The target is a DUF1993 domain-containing protein from Betaproteobacteria.

Target sequence: MRDAPHRHTASVPVFDRYLGQLGGLLDIAEAAGDPAVLDARLVAGMLPFGVQVEIACNFALRACFPLAGEPVPPYGDFPGTFAGLHDRMARVRTMIGLLPPAAFTRDTPIADQAGCALVTLPPDTFLFQYALPNFFFHVGAAYHILRQRGLAVGKADFDGFHKY

Starting minibinder sequence: MFRELTPEDEEILRELIRRALGEDISQEMVDALVEVFRELGVGPEEGEFFIPAARDSDSPEEAARKLRQAIIRSL

Computed backbone of the complex, before any changes:
Amino acid sequence: MRDAPHRHTASVPVFDRYLGQLGGLLDIAEAAGDPAVLDARLVAGMLPFGVQVEIACNFALRACFPLAGEPVPPYGDFPGTFAGLHDRMARVRTMIGLLPPAAFTRDTPIADQAGCALVTLPPDTFLFQYALPNFFFHVGAAYHILRQRGLAVGKADFDGFHKY
Amino acid sequence: MFRELTPEDEEILRELIRRALGEDISQEMVDALVEVFRELGVGPEEGEFFIPAARDSDSPEEAARKLRQAIIRSL
């Protein structure tokens, strides 16, 4: 455990845990039996549930691969269905899980496309101030969309720590 | 990238698409690309940046897929 760089401990297990929780939210949404939930938005102009899940998955690749000194892999082309989202999520969890913990030692800045701007950030700033907050922004948006639509989700479904 | 597109926004996007990809591209291809911008709430200001990603596409579906991937990669 203590042999892994803290940057691995602070990234891969965090993304993996919350992608697991997001998979549970996706299961709840699917079980509700209304595929229109994939297109639901919290407010007009915000991204729909399915896209929120997709972007959250992409942030795990977008963060973990550069931190491990690897190029970001293609995000993949998946159907806009519950099955497509589950497949995207499973692929991401597998890929980040295969990254060697010892590789998380990069000390050079990481560049990323943030909208129309190219940002270049030191690795700790990239992880803690950019990638993780953006990941949770989209996971949180997905959770709140389900809550707004009246699905029986609570904080426990979000983090797996809270009990109700 | 968090806004509803107005008809004026979409007209500007159609013009930018034709300028970047060729005035003779099919109406079907232009429509497919505008739908990506509409789905993702990307206005003309930001959208112009992404249009080149759709170059060298053989179908409206391929063009839309490439544009969508470029935008999503940036979000």

Every structure and every shift in binding described here is computed, not measured.

Round 1 tries Glu46→Gln + Arg68→Ala + Ser74→Asn, and this variant is predicted to engage the target far less strongly than the starting design. Beforehand, the binder's Glu46 rests against target Cys116, its Arg68 forms a salt bridge with target Glu54, and its Ser74 hydrogen-bonds to target Gly115, backbone to backbone. Afterwards, the binder cannot be placed reliably on the target. Alanine cannot make a salt bridge, which is a plausible cause, but the three changes are not separated. The starting design remains the running best.

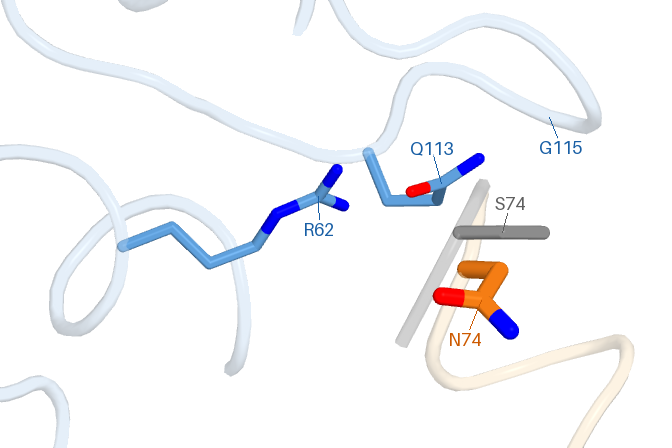
Ser74→Asn near target Arg62, Gln113 and Gly115, with the old side chain in gray, the new one in orange and target residues in blue. Only one of the repeated predictions is pictured each time, with dashes for its possible hydrogen bonds; the description keeps to bonds found in a majority of the models.

In round 2, the prediction for Phe2→Ile + Glu46→Asp is improved binding. Neither residue switches partner: position 2, in the binder's opening loop, still lies against target Leu47, and position 46, in helix 3, against target Cys116. Branched isoleucine may fit the leucine better than a flat ring does, though the contacts alone do not explain the gain. Both changes enter the running best.

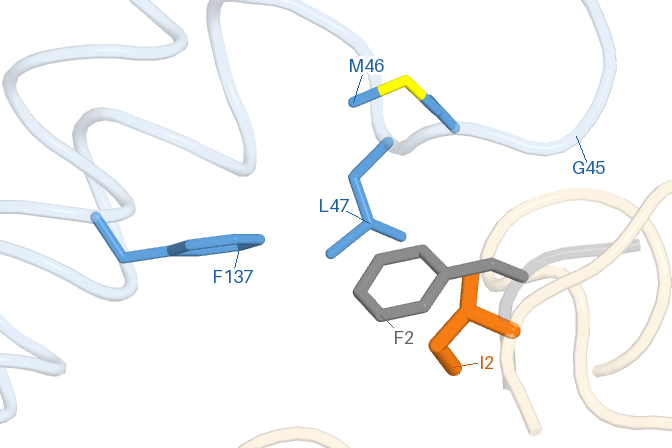
Phe2→Ile beside target Gly45, Met46, Leu47 and Phe137.

Round 3 makes Glu39→Tyr, which seems to help predicted binding. In helix 2, the glutamate offers only a backbone hydrogen bond with target Arg41. Tyrosine keeps it, adds a hydrogen bond to target Asp39 and leans on target Pro48, while binder Gln69 gains a hydrogen bond to target Asp77. Aromatic rings sit well against proline, and removing a negative charge near an aspartate probably helps too. Tyr39 is carried forward.

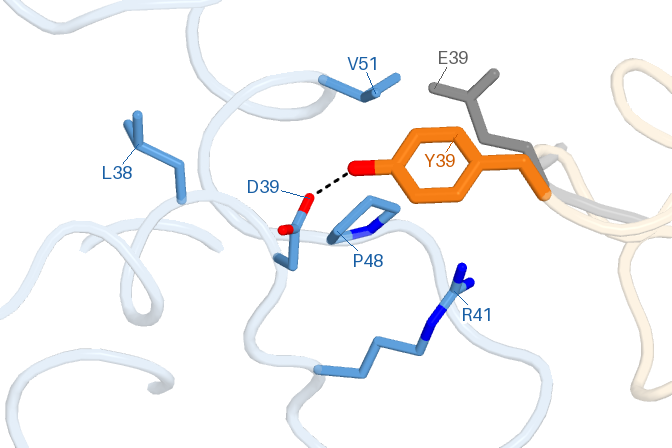
Glu39→Tyr among target Asp39, Arg41 and Pro48.

In round 4, modelled binding after Tyr39→Met is weaker. The backbone bond with target Arg41 survives, but the contacts with target Asp39 and Pro48 disappear. Methionine is also uncharged, so tyrosine's ring and hydroxyl appear to offer something beyond the removal of a charge. The running best keeps Tyr39.

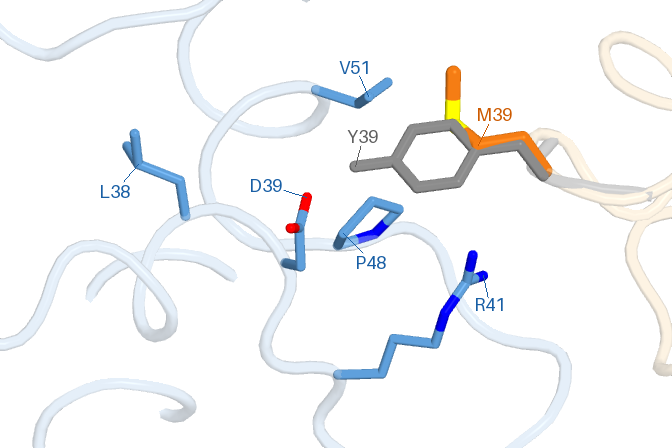
Tyr39→Met among target Asp39, Arg41 and Pro48.

Round 5 tests Ser74→Ala, and the computed verdict is neutral for binding. Near the end of helix 4, either residue touches target Gly115 and makes the same backbone bond with it, which needs no side-chain hydroxyl. Binder Gln69 loses its bond to target Asp77 at no evident cost. The running best is unchanged.

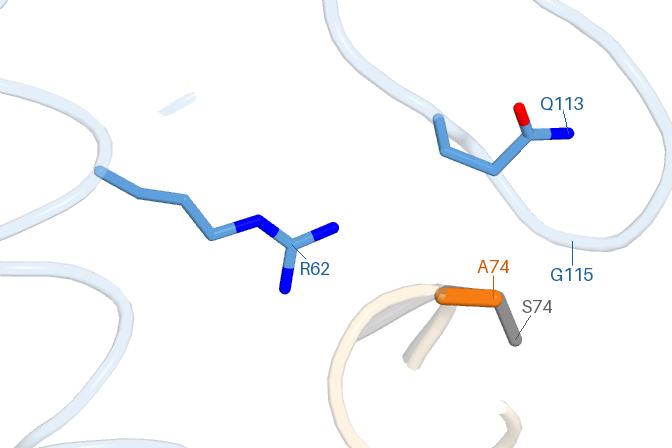
Ser74→Ala near target Arg62, Gln113 and Gly115.

Round 6 combines Ile2→Pro + Arg3→Val + Tyr39→Lys, a variant expected to engage the target far less strongly than the running best. Proline still meets target Leu47, and position 3 only grazes target Gly45 before and after. Lysine gives up tyrosine's contacts with target Asp39 and Pro48 and, despite its charge, forms no salt bridge with that aspartate. Binder Phe50 also leaves target Cys116. Losing tyrosine probably contributes, though its share is unknown. None of the changes is kept.

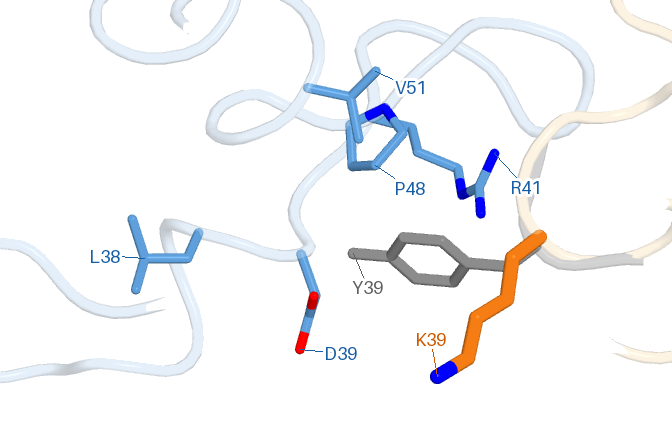
Tyr39→Lys among target Asp39, Arg41 and Pro48.

For Ile2→Phe + Ser74→Ala, in round 7, the model reports impaired binding. Both positions hold their contacts, with target Leu47 and Gly115 respectively. Binder Leu40 now reaches target Leu47, while binder Phe50 parts from target Cys116. Since Ser74→Ala alone is neutral, the comparison suggests that isoleucine suits position 2 better than phenylalanine. The pair is dropped.

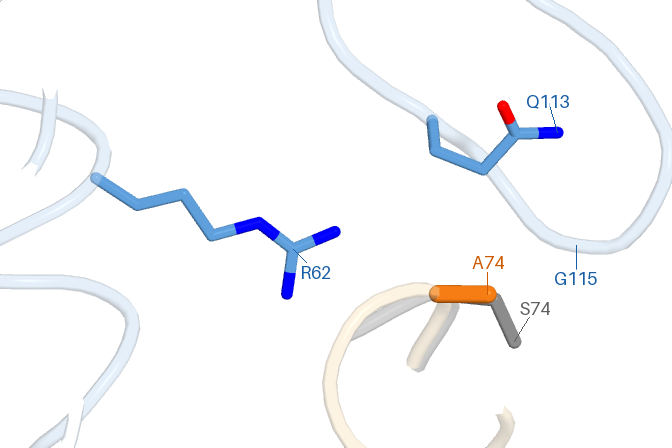
Ser74→Ala beside target Arg62, Gln113 and Gly115.

Round 8 brings Asp46→Val + Ser74→Gln, which seems to hurt predicted binding. Valine stays against target Cys116, and glutamine keeps the contacts with target Gly115 while extending to target Gln113. However, binder Phe49 loses both Gln113 and Cys116, and binder Phe50 loses Cys116. The longer side chain at 74 may compete with these rings, although valine could also disturb them. The running best stands.

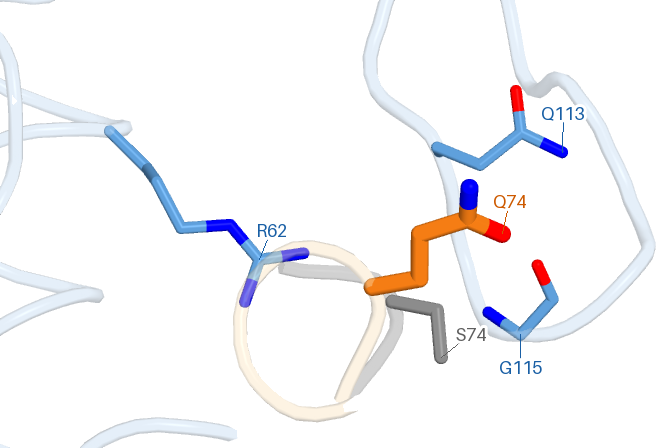
Ser74→Gln near target Arg62, Gln113 and Gly115.

In round 9, computed binding after Ile2→Asn + Tyr39→Met is weaker. Polar asparagine only brushes target Gly45 and Leu47, whereas isoleucine sits against the leucine. Methionine again lacks the contacts with target Asp39 and Pro48. Binder Leu40 picks up target Leu47, evidently without compensating. Tyr39→Met is unfavorable alone, so any cost of asparagine is uncertain. Neither change is retained.

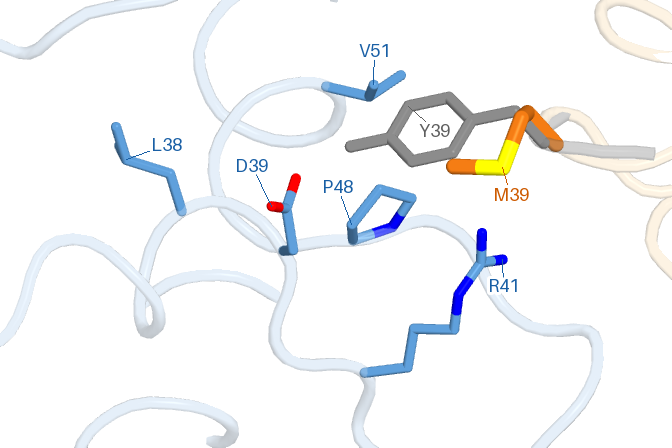
Tyr39→Met beside target Asp39, Arg41 and Pro48.

Round 10 tests Leu75→Ala, and the predicted effect on binding is neutral. The binder's terminal leucine touches target Leu47 and Ile55. Alanine keeps only Ile55 but adds a backbone hydrogen bond with target Arg62. Binder Ser74 also reaches target Gln113, while binder Gln69 loses its bond to target Asp77. The gains and losses may simply cancel. Leu75 stays in the running best.

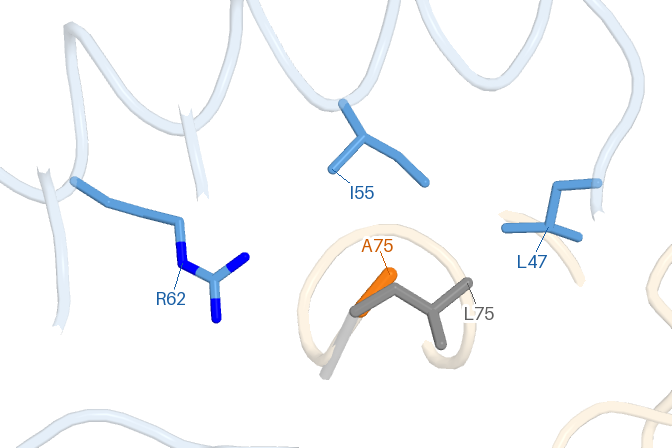
Leu75→Ala near target Leu47, Ile55 and Arg62.

The Glu4→Ser + Ser74→Gln variant of round 11 is modelled as engaging the target less strongly than the running best. Glu4 only skims target Ala44 and Gly45, whereas serine hydrogen-bonds to the Gly45 backbone, and binder Arg65 gains a salt bridge with target Asp77. Yet as glutamine moves onto target Gln113, binder Phe49 and Phe50 lose the same contacts as in round 8. The repetition suggests that Gln74 displaces aromatic packing worth more than the new polar bonds. Both changes are discarded.

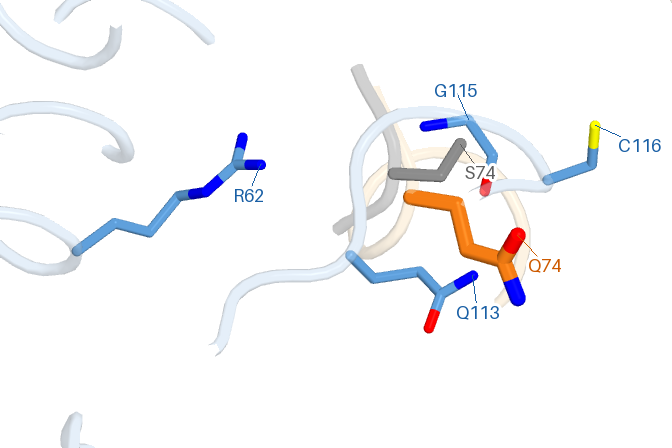
Ser74→Gln with target Arg62, Gln113, Gly115 and Cys116.

In round 12, the prediction for Arg73→Gln + Ser74→Ala + Leu75→Ala is improved binding. Gln73 preserves arginine's backbone bond with target Arg62 and its contact with target Tyr75. Ala74 holds target Gly115 and adds Gln113, while Ala75 again trades target Leu47 for a backbone bond with Arg62. Binder Ile72 gains target Val51, and binder Gln69 loses its bond to target Asp77. Each alanine is neutral alone, so the gain may come from removing a positive charge near target Arg62, or from the combination. All three join the running best.

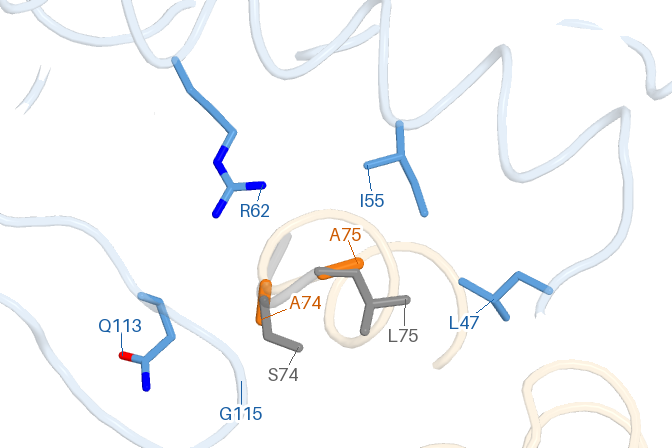
Ser74→Ala + Leu75→Ala among target Leu47, Ile55, Arg62, Gln113 and Gly115.

Round 13 makes Phe49→Val + Arg68→Ser, which seems to hurt predicted binding severely. From helix 3, Phe49 spans target Gln113 and Cys116, whereas the smaller valine hardly reaches Cys116. Serine forfeits the salt bridge with target Glu54 and finds no lasting partner. Binder Phe50 also loses Cys116, though binder Ile72 gains target Ile55. Either change could account for much of the drop, and neither is adopted.

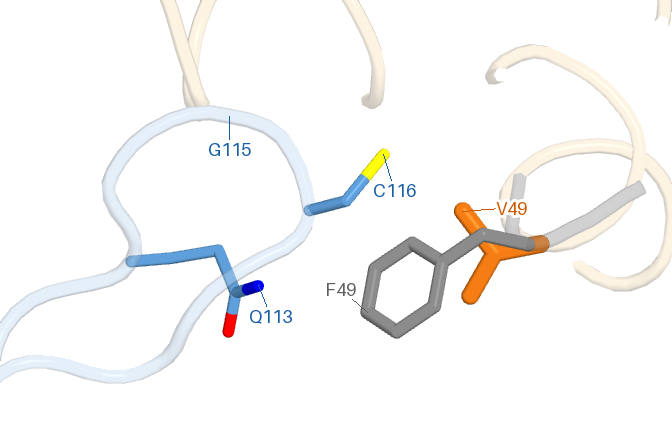
Phe49→Val near target Gln113, Gly115 and Cys116.

In round 14, expected binding after Ala74→Leu is weaker. Leucine retains alanine's contacts and even adds a backbone bond with target Arg62, but binder Phe49 loses target Gln113. This single change supports the reading of the glutamine variants: a bulky residue at 74, polar or not, seems to crowd out Phe49. Ala74 stays.

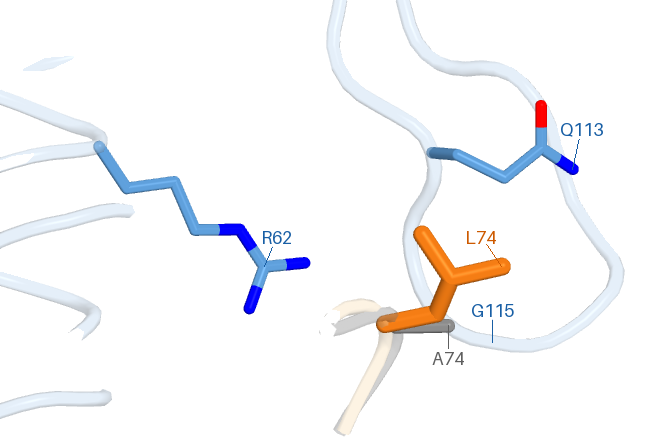
Ala74→Leu near target Arg62, Gln113 and Gly115.

Round 15 tests Glu4→Ser + Leu40→Met, and the computed verdict is destabilizing for binding. This time serine, like glutamate, merely skims target Ala44 and Gly45. In helix 2, Leu40 touches both target Leu47 and Val51, while methionine keeps only Val51. Binder Ile72 shifts from target Val51 and Glu54 to target Ile55 and Tyr75, and binder Phe50 loses target Cys116. Disturbed hydrophobic packing is a likely cause, though neither change is isolated. The running best is unaltered.

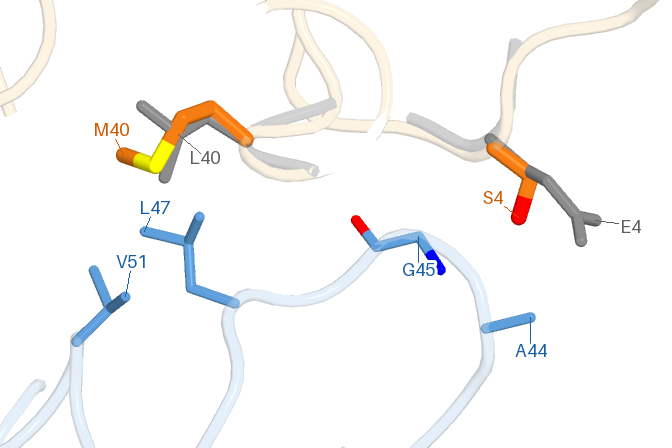
Glu4→Ser + Leu40→Met beside target Ala44, Gly45, Leu47 and Val51.

The Tyr39→Gly variant of round 16 is predicted to engage the target less strongly than the running best. Glycine keeps the backbone bond with target Arg41 but has no side chain to offer target Asp39 or Pro48, and it may also loosen helix 2. Binder Ile72 moves from target Val51 to Ile55. Tyr39 is retained.

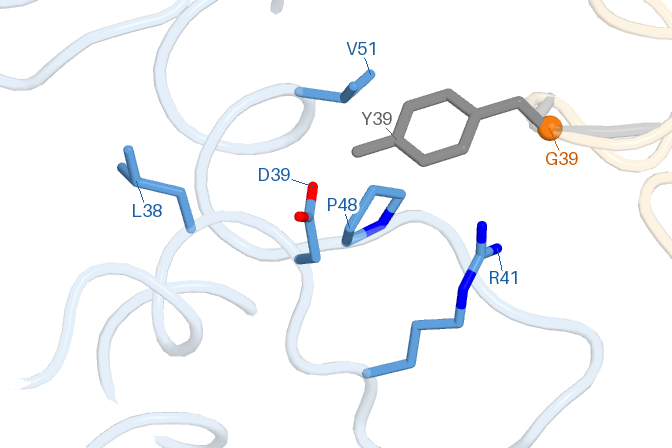
Tyr39→Gly among target Asp39, Arg41 and Pro48.

The best design overall comes from round 12 and is predicted to bind far better than the start. It carries Phe2→Ile + Glu39→Tyr + Glu46→Asp + Arg73→Gln + Ser74→Ala + Leu75→Ala.

Final sequence: MIRELTPEDEEILRELIRRALGEDISQEMVDALVEVFRYLGVGPEDGEFFIPAARDSDSPEEAARKLRQAIIQAA

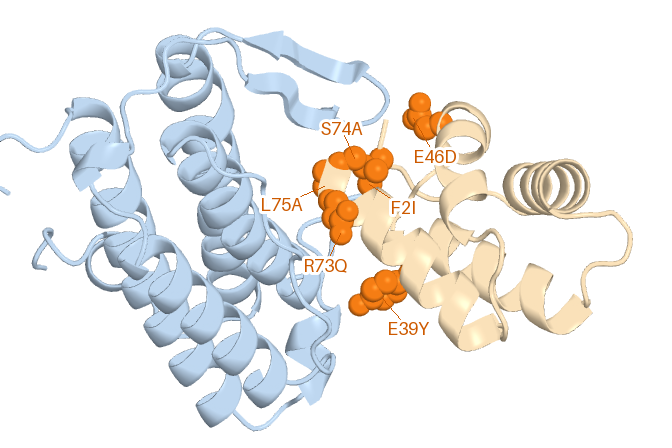
The final complex, with the target in pale blue, the binder in pale orange and side chains that differ from the start as orange spheres.

Against this target, the predictions most clearly favor tyrosine at binder position 39, where it both covers target Pro48 and hydrogen-bonds to target Asp39. They favor branched hydrophobic residues, Ile2, Leu40 and Ile72, over the patch formed by target Leu47 and Val51. They also favor keeping the rings of binder Phe49 and Phe50 on the target segment from Gln113 to Cys116, and binder Arg68 paired with target Glu54, although none of these three is changed alone. Binder Asp46 lies against target Cys116 as well, and binder Arg65 pairs with target Asp77.

At the binder's end, the predictions favor Gln73, Ala74 and Ala75 as a set, with backbone bonds to target Arg62 and Gly115. They argue against bulk at 74, against replacing Tyr39, and against shrinking Phe49 and Arg68 together. Here, a new hydrogen bond does not appear to repay the loss of aromatic packing.